The target was a type II toxin-antitoxin system HicB family antitoxin from Sutterellaceae: MFYGVKLTQTESGFELSCKDMPEYVSEFATEQEARDAIGEFLPGLMIKAYRRKRLAIPLPSPVQEGELQVHIPVKAQAKILFWNFMAAKNYRVADVARILGCSHVMAGRLVDMSKDLASVDAIESALRKLGGSFDLTINQ

The starting binder was a nanobody, numbered sequentially along its chain: EVQLVESGGGLVQTGDSLRLSCAASGSLARFNAMAWFRQAPGKQRELVARVTRHGTTLYADFAKVRFTISRDTAKQTVYLQMSSLRPEDTAVYYCAVFPKYDGYWGQGTQVTVSS

Here is the predicted structure of the unmutated complex.
């Protein structure tokens, strides 16, 4: 999974933006500060602009020429897709905990993008119990 | 607290032009982005155009040729100039501003394009 991130020079500095979440931009004084922030830019948007509002996270459109190609690791991708499954069903973490028969803390780990506490296997197992599934494919 | 008031909507004919206005109750300079969205009956709200406080624009594919977003910081107003209007442009048009991750939305203005 790859998102396109655009680094744009402005009169007063630099902007990071993503066309899949186009209303949100981050500003930086220097190019180096903007480049150093690429790794936190998308996770920050996903959490603050979408998850905290109980919205589905926009999935990426194809990376365009002139965009930075930002890779989303498989575990983070699994958490994004699990969250979007929950949002489509109007599930809260408490609903997931009830359906799985686990604690609220353990259910929260399945979708927590700020901490690396759940395995991909745990996320997949939880999703299957909720009536969903993952398929993995290799892209060339 | 920000209040947004849209105006300029109405009933027009195919091929007509309209200019939508959105007056903000506060300084536009404090918002990282200002945008127009639209929602047709039975459809999800979709981006039309967005402008950053530094003037960087983004348009939806359907809007790239026919619509222009602009702003006037002296008047605290965001504009959407729409030309060559088509029946499929019929929707409620919403102004929105984004200080960072939150959004403030206007009540919307109806645009109806007849054949």
């Amino acid at each position: 999974m790859f998102y396109g991130v655009k680094l744009t020079q402005t009169e007063s500095g630099f902007e990071l933006s993503c066309k899949d979440m186009p209303e949100y931009v981050s500003e930086f004084a220097t190019e180096q500060e903007a480049r150093d922030a690429i790794g936190e830019f998308l996770p920050g948007l996903m959490i603050k602009a979408y998850r905290r509002k109980r919205l589905a996270i926009p999935l990426p459109s194809p990376v365009q020429e002139g965009e930075l190609q930002v890779h989303i690791p498989v575990k983070a991708q699994a958490k994004i897709l699990f969250w979007n499954f929950m949002a489509a069903k109007n599930y809260r973490v408490a609903d997931v905990a009830r359906i799985l028969g686990c604690s609220h803390v353990m259910a929260g780990r399945l979708v927590d993008m700020s901490k690396d506490l759940a395995s991909v296997d745990a996320i997949e197992s939880a999703l299957r119990k909720l009536g969903g599934s993952f398929d993995l494919t290799i892209n060339q | 607290e920000v209040q947004l008031v849209e105006s300029g909507g109405g009933l027009v004919q195919t091929g007509d032009s309209l200019r939508l206005s959105c007056a903000a109750s506060g300084s536009l300079a404090r918002f990282n982005a200002m945008a127009w969205f639209r929602q047709a009956p039975g459809k999800q709200r979709e981006l039309v155009a967005r402008v950053t406080r530094h003037g960087t624009t983004l348009y939806a594919d359907f809007a790239k040729v026919r619509f222009t977003i602009s702003r006037d910081t002296a008047k605290q107003t965001v504009y959407l100039q729409m030309s060559s209007l088509r029946p499929e442009d019929t929707a409620v048009y919403y102004c929105a501003v984004f200080p960072k991750y939150d959004g403030y939305w206007g009540q919307g203005t109806q645009v109806t394009v007849s054949s």

All structures here were modeled, so every effect on binding is a prediction rather than a measurement.

The first round changed binder Lys100, in CDR3, to Leu. The lysine only grazed target Tyr24. This change was expected to weaken the complex severely, and the starting design remained the current lead. The variant had no reliable placement on the target, a loss that so light a contact did not explain.

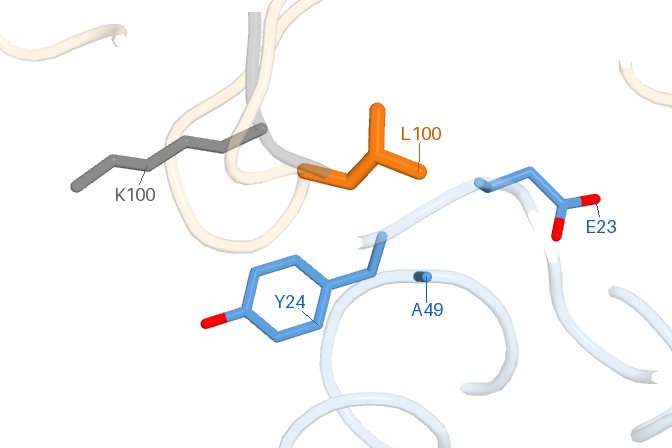
Lys100 to Leu, with the old side chain in gray, the new one in orange and target Glu23, Tyr24 and Ala49 in blue. Dashes in these pictures mark polar contacts in a single prediction; the text goes by what most predictions agree on, which may be fewer bonds.

Round two changed binder Tyr101 to Phe. This CDR3 tyrosine lay against target Tyr24 and the helical residues Leu45, Lys48 and Ala49, while backbone hydrogen bonds linked it to target Tyr24 and Lys53. Predicted binding fell sharply, and the change was dropped. No convincing complex emerged. The missing hydroxyl may have mattered, although the contacts revealed no partner for it.

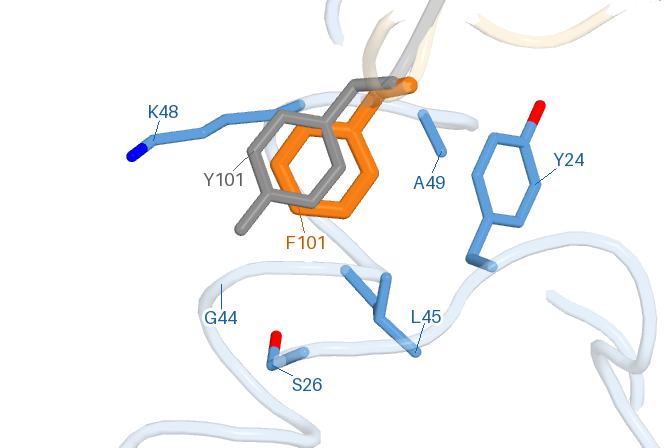
Tyr101 to Phe, overlaid on the earlier pose, with target Tyr24, Ser26, Gly44, Leu45, Lys48 and Ala49.

Round three changed binder Ala33, a CDR1 residue resting against target Glu23, to Val. According to the structural model, binding increased, and this variant became the current lead. Valine kept the Glu23 contact and also reached target Val25, while binder Phe37, in the framework, came to rest on Glu23. The added methyl groups probably filled spare room beside a nonpolar target side chain.

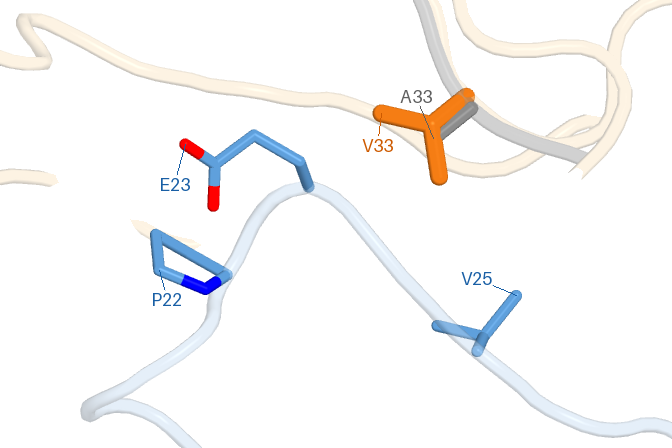
Ala33 to Val, with target Pro22, Glu23 and Val25.

With Val33 in place, round four changed binder Phe98 to Ser. Its ring, in CDR3, sat against target Glu23 and Tyr24. The change seemed highly unfavorable to predicted binding and was not kept. The binder no longer docked reliably, perhaps because a small polar side chain could not cover the surface the ring had buried.

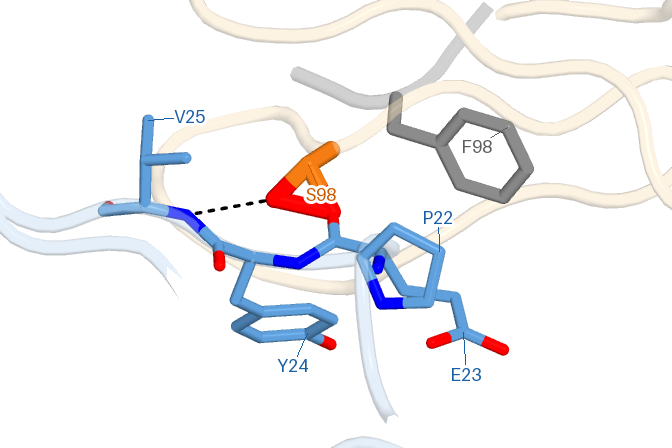
Phe98 to Ser, with target Pro22, Glu23, Tyr24 and Val25.

Round five changed binder Gly103, which brushed target Lys53 from CDR3, to Leu. A much weaker complex was expected, so glycine stayed. The variant's position on the target was uncertain. Glycine permits backbone shapes that other residues resist, and the loop may have needed that freedom or lacked room for leucine.

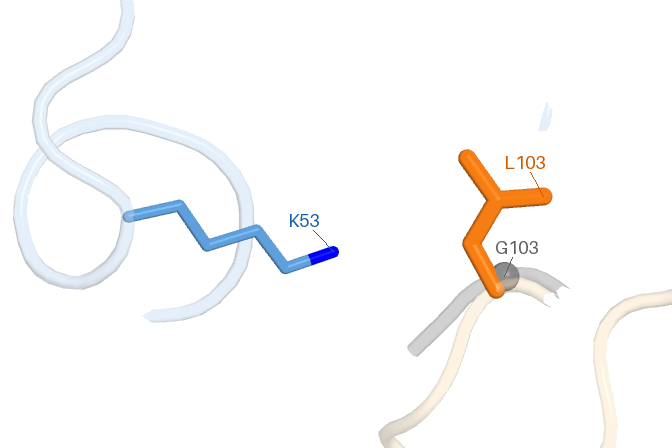
Gly103 to Leu, overlaid on the earlier pose, with target Lys53.

Round six returned to binder Lys100, still only skimming target Tyr24, and changed it to Tyr. The computed call was that binding went down, and lysine was retained. Tyrosine made the same faint contact, so the interface offered no clear explanation. Since both leucine and tyrosine fared worse, lysine's charge or flexibility may have helped indirectly.

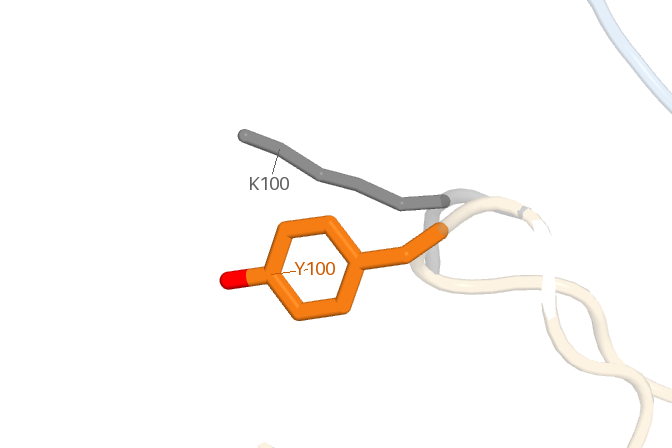
Lys100 to Tyr, with no target residue close enough to be drawn.

Round seven changed binder Phe98, the ring against target Glu23 and Tyr24, to Val. The model indicated a large decrease in binding, and the current lead stood. No dependable binding mode was found. Valine is nonpolar but short, which suggested that hydrophobicity alone could not replace the ring.

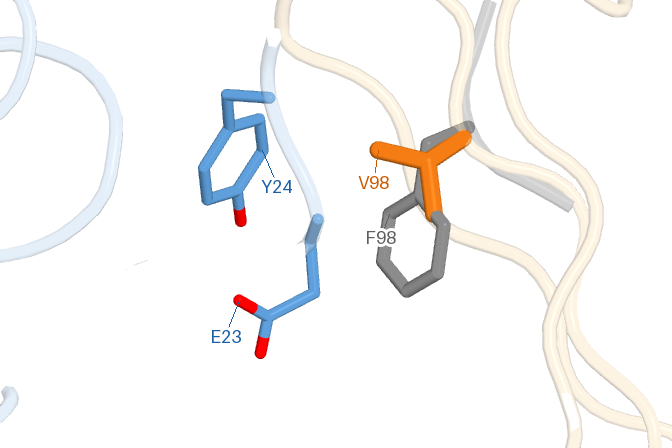
Phe98 to Val, overlaid on the earlier pose, with target Glu23 and Tyr24.

Round eight changed binder Arg53, in CDR2, to Lys. The arginine formed a salt bridge with target Glu27. In the current lead, this swap appeared unfavorable to modeled binding and was set aside. Lysine preserved the salt bridge, but neighboring binder Thr52 lost its packing against target Val25. Arginine's broad, flat charged group may have held the loop in a better position.

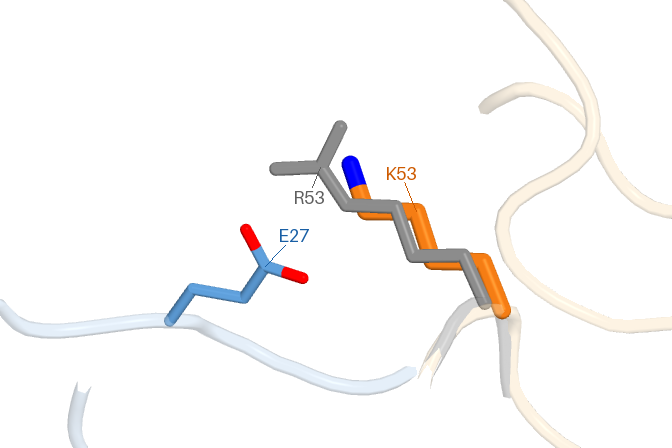
Arg53 to Lys, with target Glu27.

Round nine changed binder Thr52 to Arg. This CDR2 threonine hydrogen-bonded to target Glu15 and nestled against both Glu15 and Val25. The change was expected to weaken the complex greatly and was discarded. The model could not settle on a bound arrangement. Although arginine can pair with glutamate, it was probably too long for this space.

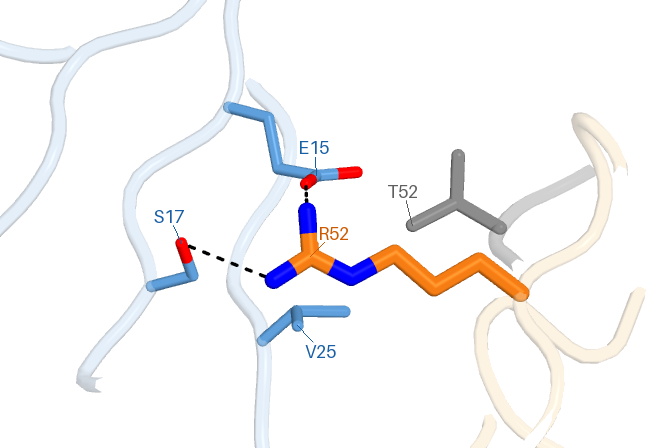
Thr52 to Arg, with target Glu15, Ser17 and Val25.

Round ten changed binder Phe98 to Leu, again replacing the ring beside target Glu23 and Tyr24. Predicted binding was far lower, so phenylalanine remained. As with serine and valine, no trustworthy complex resulted. That even a large aliphatic residue fell short pointed to a need for the ring's flat shape.

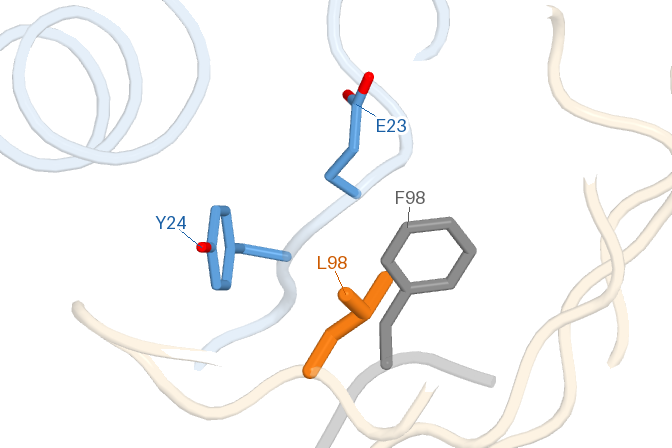
Phe98 to Leu, with target Glu23 and Tyr24.

Round eleven changed binder Tyr101 to Leu. In the current lead, the tyrosine contacted target Tyr24, Leu45, Lys48 and Ala49, with a backbone hydrogen bond to target Lys53. According to the model, binding decreased, and tyrosine stayed. Leucine made backbone hydrogen bonds with target Tyr24 and Lys53 and still touched Tyr24 and Lys48, but missed Leu45 and Ala49. Poorer coverage of the helix was the likely cost, though the contacts did not explain why leucine docked when phenylalanine had not.

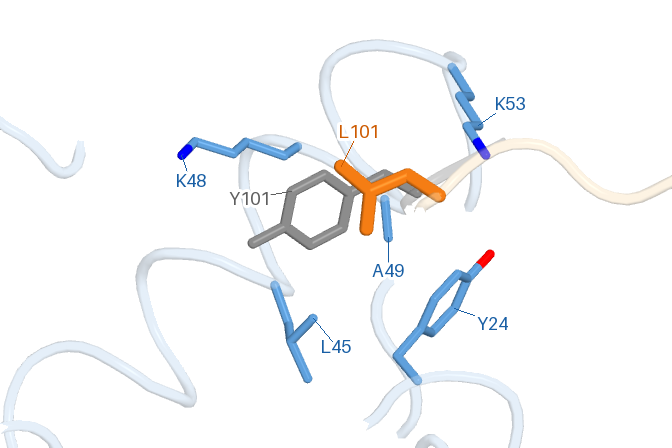
Tyr101 to Leu, with target Tyr24, Leu45, Lys48, Ala49 and Lys53.

Round twelve combined binder Thr56 to Asp, Phe98 to Tyr and Tyr101 to Phe. Thr56, in CDR2, hydrogen-bonded to target Glu15, Phe98 lay on target Glu23 and Tyr24, and Tyr101 spanned Tyr24 and the target helix. The set seemed very unfavorable to predicted binding and was dropped. The variant could not be placed with confidence. Aspartate might have repelled Glu15, but Tyr101 to Phe had already fared badly alone, and the individual effects could not be separated.

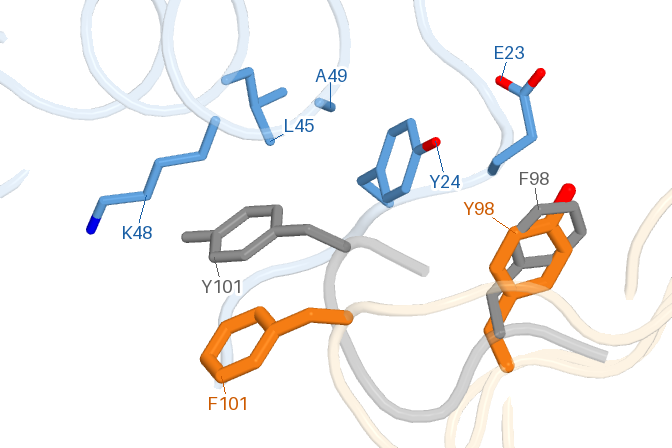
Tyr101 to Phe and Phe98 to Tyr, overlaid on the earlier pose, with target Glu23, Tyr24, Leu45, Lys48 and Ala49.

Round thirteen combined binder Thr52 to Tyr, Thr56 to Tyr and Tyr101 to Trp. Both threonines hydrogen-bonded to target Glu15, while Tyr101 leaned on the target helix. The complex was expected to be far weaker, and the current lead was unchanged. No clear interface emerged. Every change added bulk, making crowding plausible, but none could be singled out.

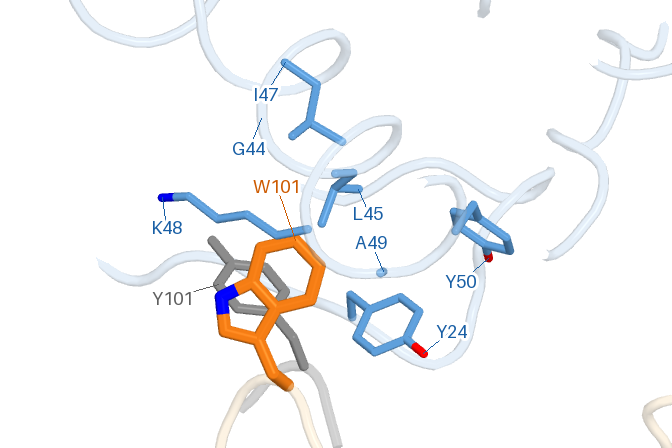
Tyr101 to Trp, overlaid on the earlier pose, with target Tyr24, Gly44, Leu45, Ile47, Lys48, Ala49 and Tyr50.

Round fourteen changed binder Met34, a CDR1 residue without lasting contact with the target, to Thr. Computed binding went up, and Thr34 joined Val33 in the current lead. Threonine did not engage the target either, so contacts did not explain the gain. This position usually faces a nanobody's core, and the change may have subtly repositioned the loop.

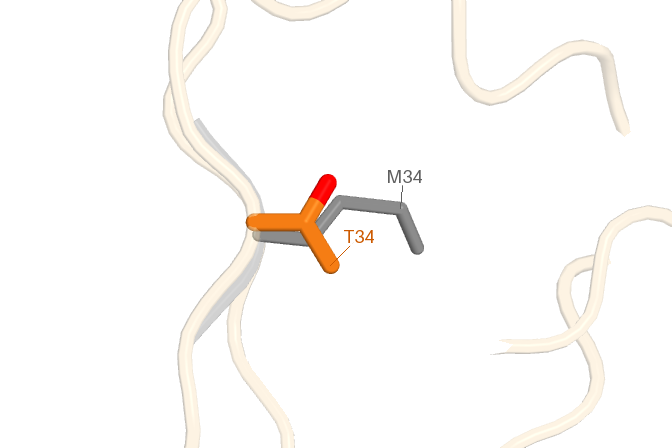
Met34 to Thr, with no target residue close enough to be drawn.

Round fifteen combined binder Ala29 to Ser, Thr52 to Ser and Pro99 to Glu. Ala29 in CDR1 and Pro99 in CDR3 had no consistent target partner, whereas Thr52 hydrogen-bonded to target Glu15 and pressed against Glu15 and Val25. The model indicated increased binding, and all three changes entered the current lead. Ser52 kept the hydrogen bond and the Val25 contact but gave up packing against Glu15, while Ser29 and Glu99 found no steady partners. Binder Asn32 gained a hydrogen bond to target Glu27. The loops may have settled more favorably, but no single change could be credited.

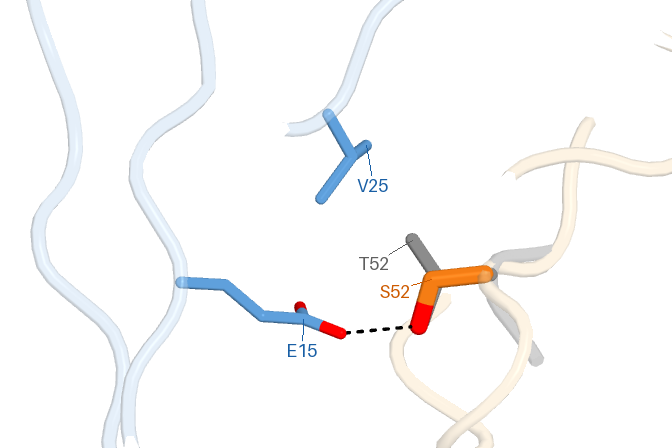
Thr52 to Ser, with target Glu15 and Val25.

Round sixteen changed binder Asn32, the CDR1 residue now hydrogen-bonded to target Glu27, to Phe. This seemed of little consequence for predicted binding, and asparagine stayed. The ring traded the hydrogen bond for packing against target Val25 and Glu27. Binder Phe98 picked up contact with target Tyr24, and binder Asp102 formed a salt bridge with target Lys53, but binder Ser52 lost touch with Val25. The gains and losses probably offset each other.

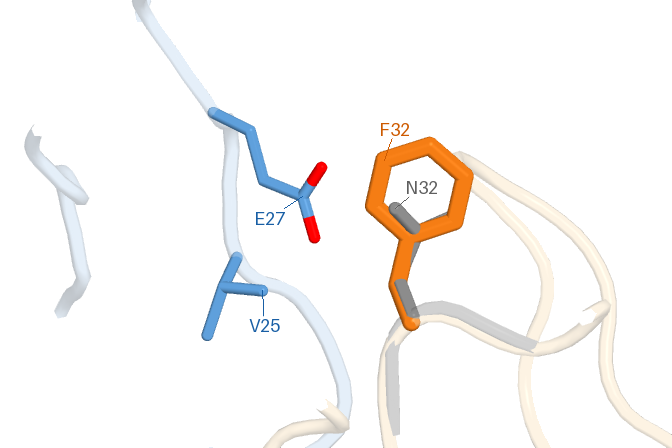
Asn32 to Phe, with target Val25 and Glu27.

The best design came from round fifteen and carried Ala29 to Ser, Ala33 to Val, Met34 to Thr, Thr52 to Ser and Pro99 to Glu. It was predicted to bind far better than the start, with a confidently modeled interface: EVQLVESGGGLVQTGDSLRLSCAASGSLSRFNVTAWFRQAPGKQRELVARVSRHGTTLYADFAKVRFTISRDTAKQTVYLQMSSLRPEDTAVYYCAVFEKYDGYWGQGTQVTVSS

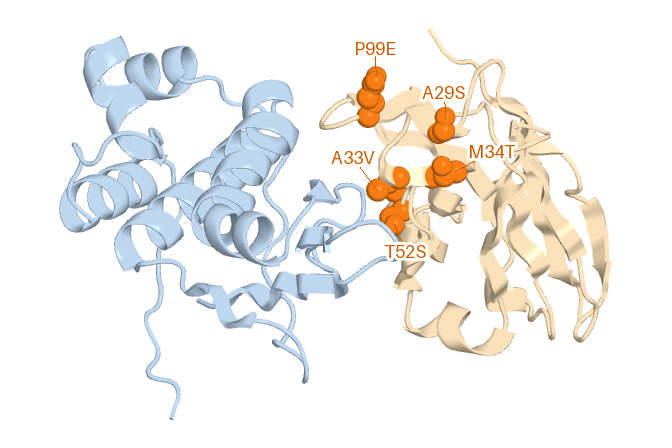
The whole final complex, with the target in pale blue, the binder in pale orange and side chains that differ from the start as orange spheres.

Overall, the predictions favored nonpolar packing over target Pro22 to Val25, supplied by binder Val33, Phe37, Leu47, Leu58 and Phe98, with binder Arg50 hydrogen-bonding to the Pro22 backbone. They preferred valine to alanine at binder position 33, phenylalanine at 98, and tyrosine at 101 against the target helix. Target Glu15 was best met by small hydroxyl side chains at binder positions 52 and 56, and target Glu27 by binder Arg53, supported by His54 and Asn32, although Phe served about equally at 32. Away from the main contacts, the predictions favored binder Thr34, Lys100 and Gly103. They argued against bulk at 52 or 103, smaller side chains at 98, and even the conservative changes Arg53 to Lys and Tyr101 to Phe.